# Reading a helix-and-strand site on a LytTR domain

The target is a LytTR family DNA-binding domain-containing protein from Peptostreptococcaceae, and the binder is a 91-residue helical miniprotein. Nobody has made or tested any protein described here; structures and binding effects alike are computed predictions.

Target sequence: MQKETITIHTLNEVYKINGTMSNIEKEIDCSRFFRCHKSFLVNLEHVKSIKQYVAILENSKEVPVSRYRFKETKDKFFDLIEEKLC

Starting design: SNENRKVIRRMFRILRMMFRNLSSEQKELLKEEVQKEEESEIEIVANQAIKAVMAGDMDGFEELLENMSEDDQFEVFIKALKKMKEIKKLL

Co-folded model of the target and the binder:
């Protein structure tokens, strides 16, 4: 199993941990976190906007969104908004 | 027609649902808020978008946004969403 550095974006901090993305996704709350890039997880609750190939956080930091994952990242953002309305 | 129009319609439905969840008093506050003069074009369009949502006018909402870039459409949506969320906190 190859270990990689995983970057987790929260509101005020960026955490870098060692592990596999598969193990991290397994333990994290998937309704709130989304793998928007090969090496990045973003907390969708802290995303204020999405532009082409970046998610902009409430603290104005930018998280890369891969082209392959861009449509799904936007869809997950809309899904979260809709979930909170119910 | 295209994927962009589907996204615009989803934006409308989200904002319409938020509007319907407002109390009558909150709806009046929103009506007053969208009449205020704004300096930025995105904020002006966001107020117009909210007016279309309050009227249930999906076609008007589409016409308003369809000639904007996708990034500007999303910015308008975020501004409209934020305004309704702030109204929701009142009362």
């Amino acid at each position: 199993m190859q270990k990689e550095t995983i970057t987790i974006h929260t509101l005020n901090e960026v955490y870098k941990i060692n592990g596999t993305m598969s193990n991290i996704e397994k333990e994290i709350d998937c309704s709130r976190f989304f793998r928007c890039h090969k090496s990045f997880l973003v907390n969708l609750e802290h995303v204020k906007s999405i532009k082409q190939y970046v998610a902009i956080l409430e603290n104005s930091k930018e998280v890369p969104v891969s082209r392959y994952r861009f449509k799904e990242t936007k869809d997950k953002f809309f899904d979260l908004i809709e979930e909170k309305l119910c | 027609s295209n994927e962009n129009r589907k996204v615009i319609r989803r934006m409308f439905r989200i904002l319409r649902m938020m509007f319907r969840n407002l109390s009558s008093e909150q709806k009046e506050l929103l009506k007053e808020e969208v009449q205020k003069e704004e300096e930025s074009e995105i904020e002006i369009v966001a107020n117009q978008a909210i007016k279309a949502v309050m009227a249930g006018d999906m076609d008007g909402f589409e016409e308003l946004l369809e000639n904007m870039s996708e990034d500007d459409q999303f910015e308008v949506f975020i501004k409209a969403l934020k305004k309704m969320k702030e109204i929701k906190k009142l009362l």

## The site

The site combines a helix near the target's C-terminus with a neighboring strand. The helix offers an oily surface, made of Phe77, Phe78, Ile81 and Leu85, alongside acidic Asp75, Asp79 and Glu82. The strand, Lys48 to Lys51, leads into Gln52 and adds positive charge.

The binder uses two of its helices. From helix 1, Val7, Met11, Ile14, Met17 and Met18 cover the oily surface, while Arg10 pairs with the acids. From helix 5, Phe74, Phe77, Ile78 and Leu81 add more nonpolar contact, and Asp71 meets Lys51 and Gln52. Each round applies a pair of substitutions to the current lead, the best design so far.

## Helix 1 over the oily surface

The first round pairs M11R with I14M, both in helix 1. Here is the call: predicted binding is down, by a large margin. In the lead, the binder's Met11 touches the target's Phe78, and Ile14 touches Phe78 and Glu82. The model no longer places the variant reliably, so its new contacts can't be read. A charged Arg11 against Phe78 may be part of the trouble, but the pair isn't separated. The starting design remains the lead.

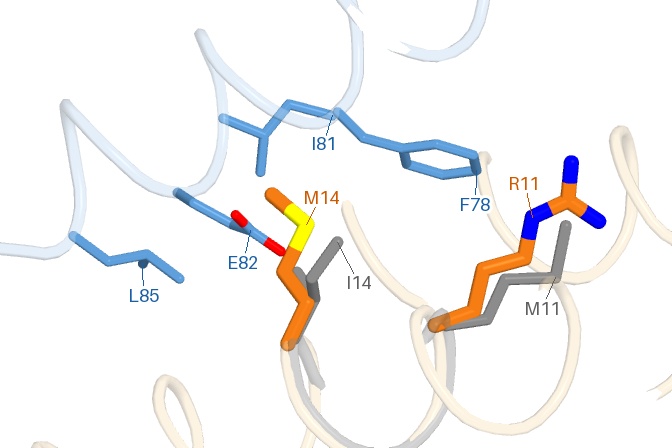
Binder substitutions M11R and I14M, old side chains gray and new ones orange, near the target's Phe78, Ile81, Glu82 and Leu85 in blue. Dashes in these pictures mark polar contacts in a single prediction; the description keeps to bonds found in a majority of the models.

Next come E3K and F12W, also in helix 1. Grafting them onto the lead is predicted to loosen its grip on the target. Glu3 starts with only a slight contact to the target's Lys71, and Lys3 has none that lasts; two positive charges probably repel. Residue 12 doesn't touch the target before or after. Elsewhere, the binder's Asp71 loses Lys51 and its Phe74 loses Ser49. The lead stands.

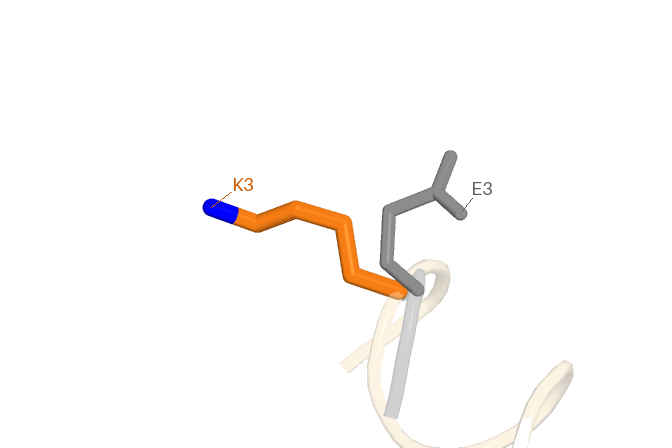
Binder substitution E3K, with no target residue close enough to be drawn.

The following round joins M17F in helix 1 to F77H in helix 5. The pair is likely a serious setback. Met17 covers the target's Leu85, while the binder's Phe77 sits against Phe78 and Ile81. The variant has no dependable placement. Histidine is more polar than phenylalanine, which may suit this oily patch less, though M17F could also contribute. The lead is unchanged.

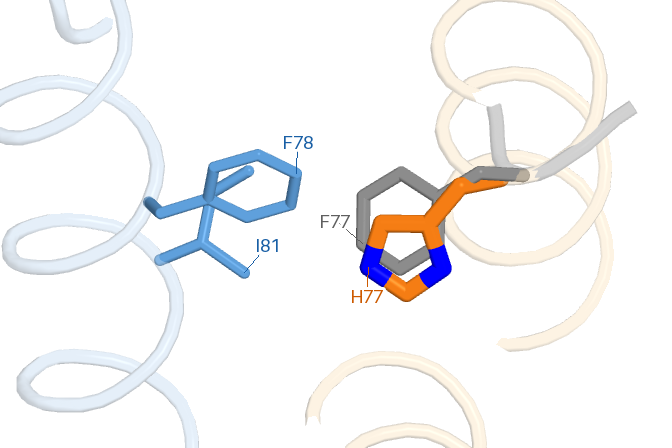
Binder substitution F77H, near the target's Phe78 and Ile81.

## Where helix 1 and helix 5 share the load

M11F now goes in together with E70M, a helix 5 change. Here is the call: predicted binding is far down. Met11 rests on the target's Phe78, and Glu70 lies at the edge of Gln52 and Lys74. The model can't settle on a pose for the variant. Phe11 remains nonpolar, so lost oiliness is no explanation there; its bulkier ring may fit poorly, and Met70 gives up a negative charge near Lys74. The lead holds.

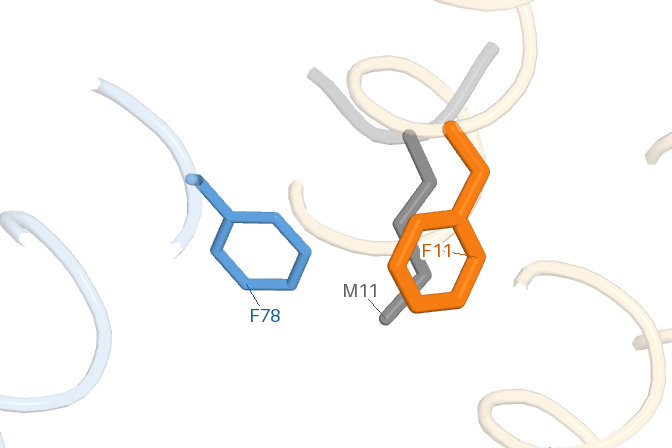
Binder substitution M11F, near the target's Phe78.

I14F and L81A come next, one on each helix. Grafting both onto the lead is predicted to weaken its grip. Ile14 contacts the target's Phe78 and Glu82, and Leu81 contacts Ile81. The variant's pose is too uncertain to show what replaces them. Alanine offers much less nonpolar surface than leucine, a plausible cost, but Phe14 may matter too. The lead stays put.

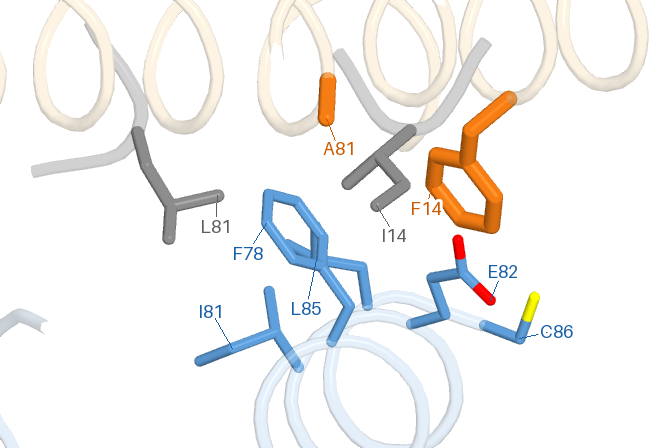
Binder substitutions I14F and L81A, near the target's Phe78, Ile81, Glu82, Leu85 and Cys86.

Then I14Y is tried with D71E. This pair is likely a large step backward. Besides Ile14's contacts with Phe78 and Glu82, the lead has Asp71 against the target's Lys51, with a side-chain hydrogen bond to the backbone of Gln52. Neither new residue can be placed with confidence. Glu71 keeps the charge but is longer, so size, rather than charge, may be the problem there. The lead is kept.

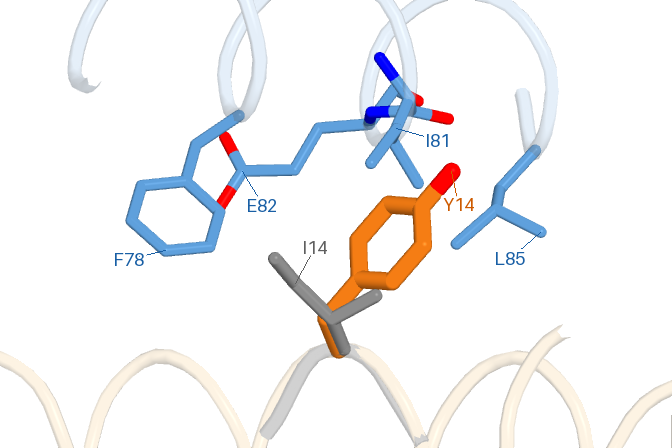
Binder substitution I14Y, near the target's Phe78, Ile81, Glu82 and Leu85.

## Helix 5 beside the strand

This round combines M58E, in helix 4, with F74M, in helix 5. Here is the call: predicted binding is up. Residue 58 makes no lasting target contact in either form. Phe74 touches the target's Ser49, Ile50, Phe77 and Phe78; Met74 keeps only Ile50 and Phe78. Meanwhile, the binder's Glu75 gains a salt bridge with Lys51, which may help offset the lost contacts. The two substitutions are never separated, and both carry forward in the new lead.

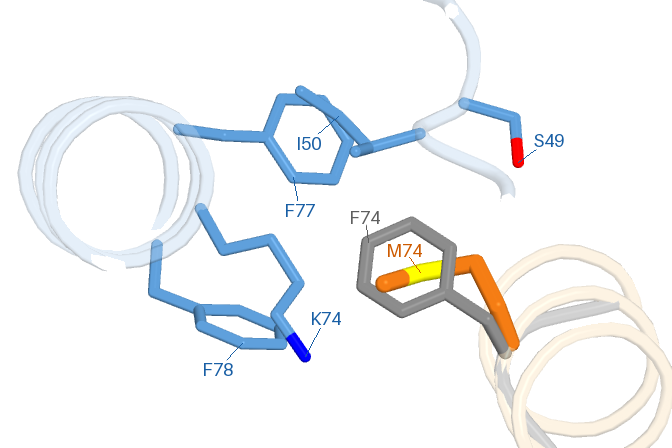
Binder substitution F74M, near the target's Ser49, Ile50, Lys74, Phe77 and Phe78.

M18A in helix 1 is next, alongside E75D in helix 5. Grafting the pair onto the lead is predicted to improve its grip on the target. Ala18 still reaches the target's Leu85, as Met18 did, and Asp75 keeps the salt bridge with Lys51. With the listed contacts essentially the same, they don't explain the gain. Both substitutions join the lead.

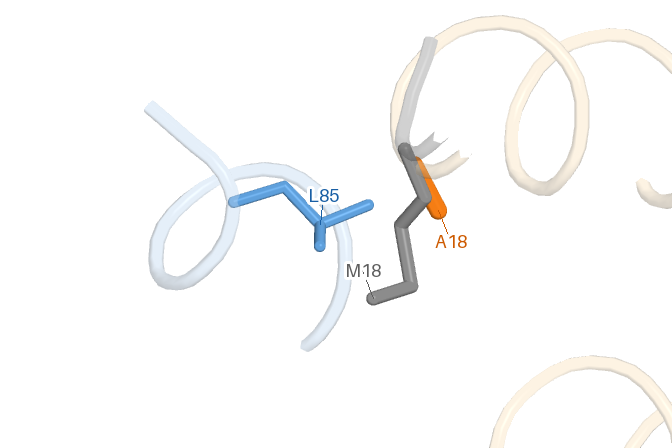
Binder substitution M18A, near the target's Leu85.

## The polar rim and its neighbors

E70K and I78L both alter helix 5. The pair is likely a wash. In the current lead, Glu70 hydrogen-bonds to the target's Gln52 and forms a salt bridge with Lys74. Lys70 retains only contact with Gln52, as expected when like charges meet. Leu78 keeps Ile78's contact with the target's Phe77 and adds Ser49, which may compensate. The lead doesn't change.

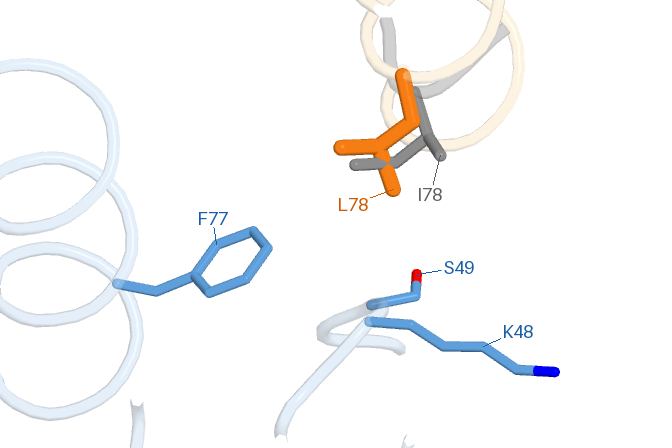
Binder substitution I78L, near the target's Lys48, Ser49 and Phe77.

R10N and I78Q follow, on helices 1 and 5. Here is the call: predicted binding is down. Arg10 holds salt bridges with the target's Asp75, Asp79 and Glu82, hydrogen-bonds to the backbone of Asp75 and lies against Phe78. Asn10 keeps little more than a brush with Phe78. Gln78 trades contact with the target's Phe77 for a hydrogen bond to the backbone of Lys48. The binder's Arg13 picks up Glu82, but losing Arg10's charge probably costs more. The lead remains.

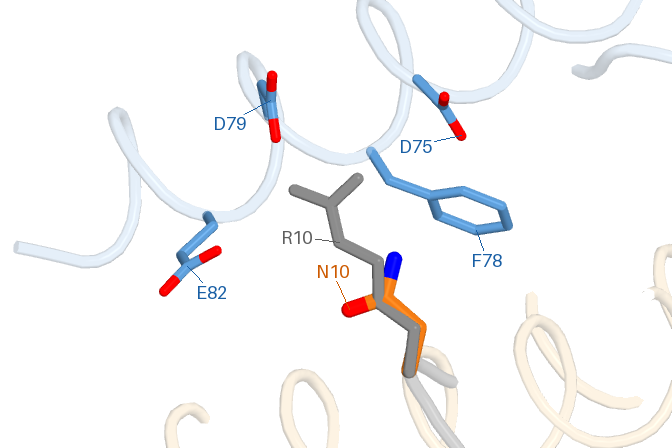
Binder substitution R10N, near the target's Asp75, Phe78, Asp79 and Glu82.

Two tryptophans come next, N21W in helix 1 and L81W in helix 5. Grafting them onto the lead is predicted to loosen its grip. Asn21's hydrogen bond to the backbone of the target's Leu85 gives way to nonpolar contact with that residue. Trp81 keeps Ile81 and adds Lys84 and Leu85. Yet the binder's Glu3 loses its salt bridge with Lys71, and Arg10 its hydrogen bond to the backbone of Asp75. The added bulk may disturb these polar contacts. The lead survives.

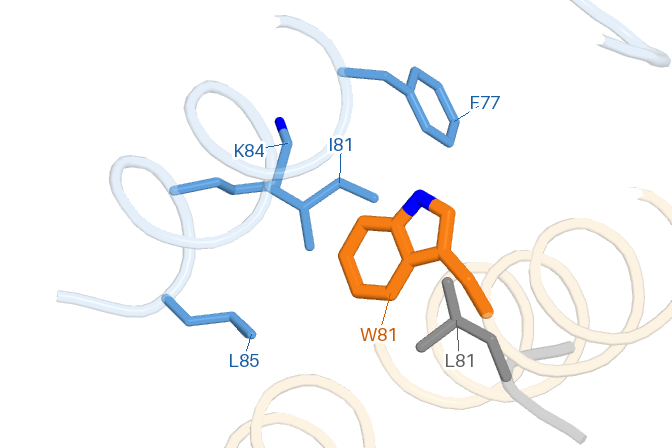
Binder substitution L81W, near the target's Phe77, Ile81, Lys84 and Leu85.

## Helix 5 and the edge of helix 1

E70R and F77D are both in helix 5. The pair is likely a severe setback. Glu70 starts out paired with the target's Lys74 and bonded to Gln52; the binder's Phe77 covers Phe78 and Ile81. No trustworthy pose emerges for the variant. A charged Asp77 is a poor match for that oily pair, and Arg70 would face a like charge, but their shares are unknown. The lead holds.

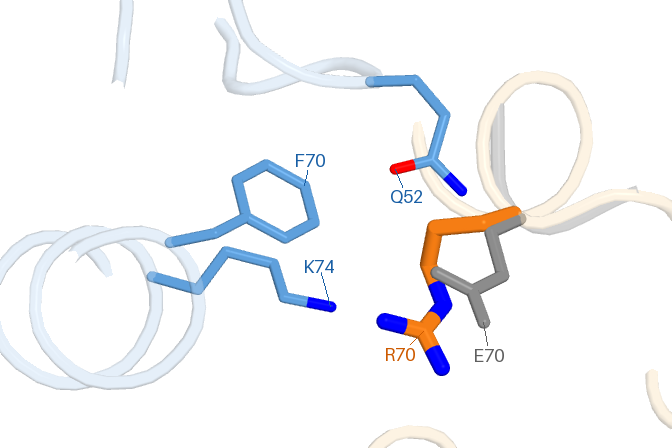
Binder substitution E70R, near the target's Gln52, Phe70 and Lys74.

M74F is now paired with L81M. Here is the call: predicted binding is down by a wide margin. Phe74 regains the target's Ser49 and Phe77 while keeping Ile50 and Phe78. Met81, however, has only faint contact with Ile81 and Leu85, and the polar contacts of Glu3 with Lys71 and Arg10 with the backbone of Asp75 disappear. Those losses may outweigh the wider contact at 74. The lead stays.

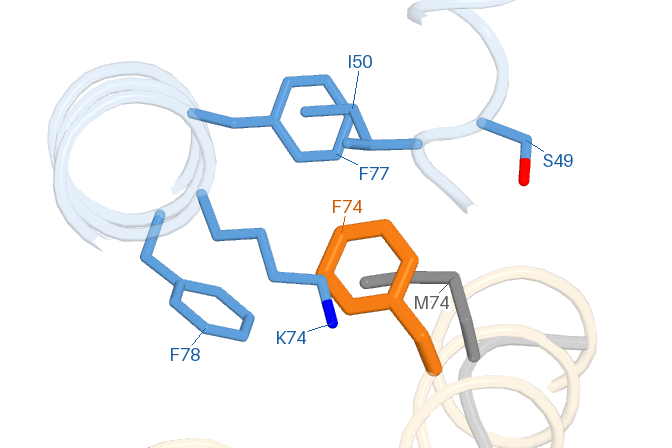
Binder substitution M74F, near the target's Ser49, Ile50, Lys74, Phe77 and Phe78.

A18R in helix 1 is tested with F77S in helix 5. Grafting this pair onto the lead is predicted to loosen its grip severely. Arg18 still contacts the target's Leu85, but Ser77 has no steady contact where the binder's Phe77 met Phe78 and Ile81. Small, polar serine can't replace that nonpolar surface, a likely source of trouble. Glu70 also loses its salt bridge with Lys74. The lead is retained.

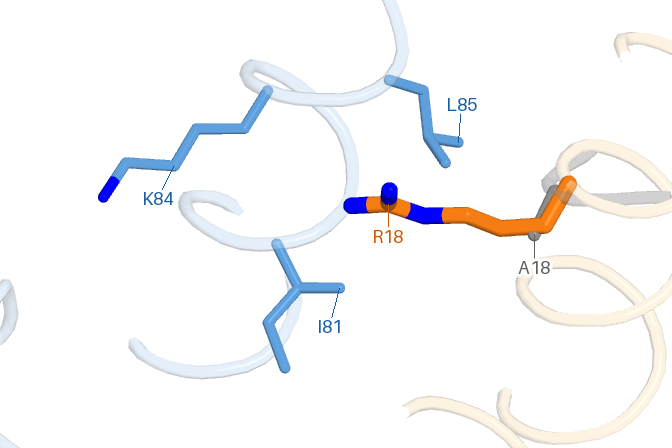
Binder substitution A18R, near the target's Ile81, Lys84 and Leu85.

A18I and I78E form the next pair. They are likely a setback. Ile18 maintains contact with the target's Leu85, while Glu78 leaves Phe77 for Lys48. Opposite charges could favor that new contact, but apparently not enough to make up for the lost nonpolar one. Asn21 also loses its hydrogen bond to the backbone of Leu85. The lead is still in place.

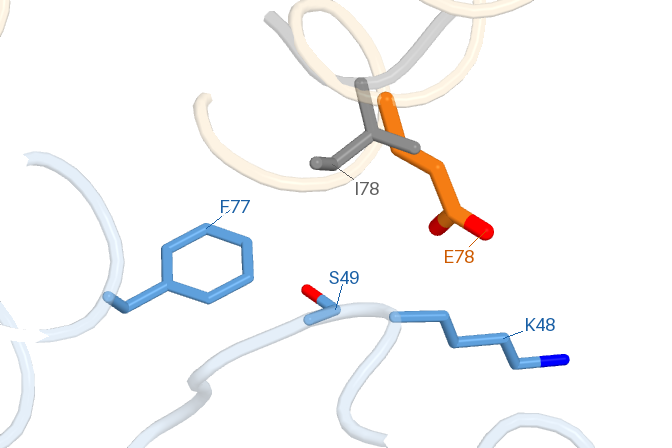
Binder substitution I78E, near the target's Lys48, Ser49 and Phe77.

The last round puts E70P and M74R into helix 5. Here is the call: predicted binding is far down. Glu70's polar contacts with the target's Gln52 and Lys74, and Met74's nonpolar ones with Ile50 and Phe78, can't be traced in a variant without a reliable pose. Proline tends to disrupt helices, and Arg74 puts charge where a nonpolar side chain sat; either could be responsible.

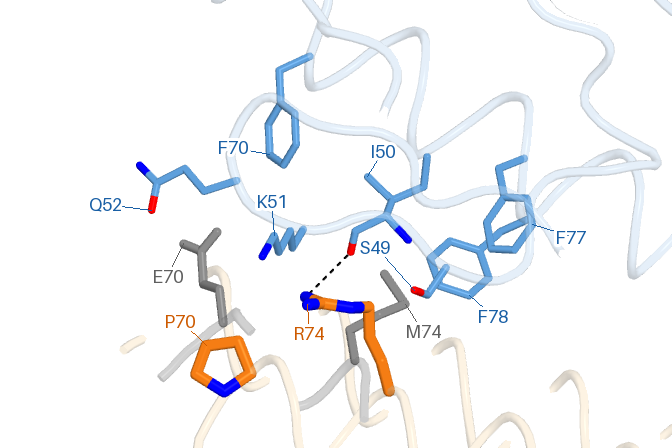
Binder substitutions E70P and M74R, near the target's Ser49, Ile50, Lys51, Gln52, Phe70, Phe77 and Phe78.

The overall best is therefore the starting design plus M58E, F74M, M18A and E75D, predicted to bind far better than the start.

Final design: SNENRKVIRRMFRILRMAFRNLSSEQKELLKEEVQKEEESEIEIVANQAIKAVMAGDEDGFEELLENMSEDDQMDVFIKALKKMKEIKKLL

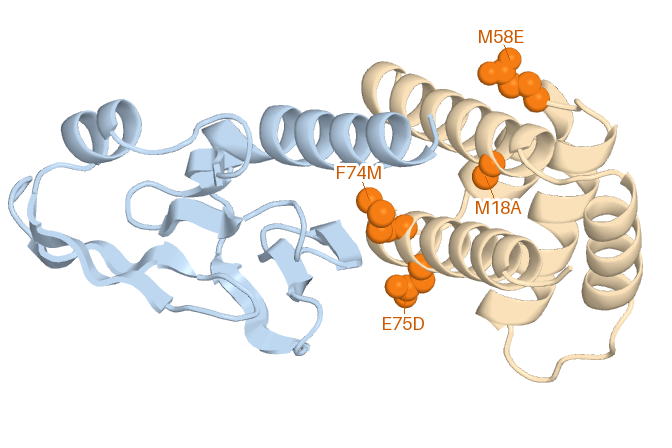
The whole final complex, target pale blue and binder pale orange, with the side chains that differ from the start as orange spheres.

## What this target wants from a binder

The predictions favor a nonpolar seam flanked by well-placed charges. On helix 1, Met11, Ile14 and Met17 cover the target's Phe78 and Leu85. Every replacement tried there fares worse, even nonpolar ones, so shape seems to matter as well as oiliness, although each was tested with a partner. Position 18 works with a small alanine; larger Ile and Arg keep the contact with Leu85 but sit in weaker pairs.

On helix 5, the binder's Phe77 looks best left aromatic and nonpolar, since His, Asp and Ser all appear in much weaker designs. Position 78 seems to tolerate Leu, whereas Gln and Glu accompany losses. Leu81 is best kept, with Ala, Met and Trp all in weaker pairs. At 74, Met is favored over Phe and Arg, again with partners clouding the comparison.

Around the seam, the predictions favor Arg10 facing the target's acids, and acidic residues at 3, 71 and 75 near its lysines. Glu70 fits the same pattern, though the Lys70 pair scarcely changes the outcome. Things to avoid are charge or strong polarity in the oily seam, positive charge at position 3, and extra bulk added merely to gain contact: the tryptophan pair touches more of the target at its new side chains and is still predicted to bind less well.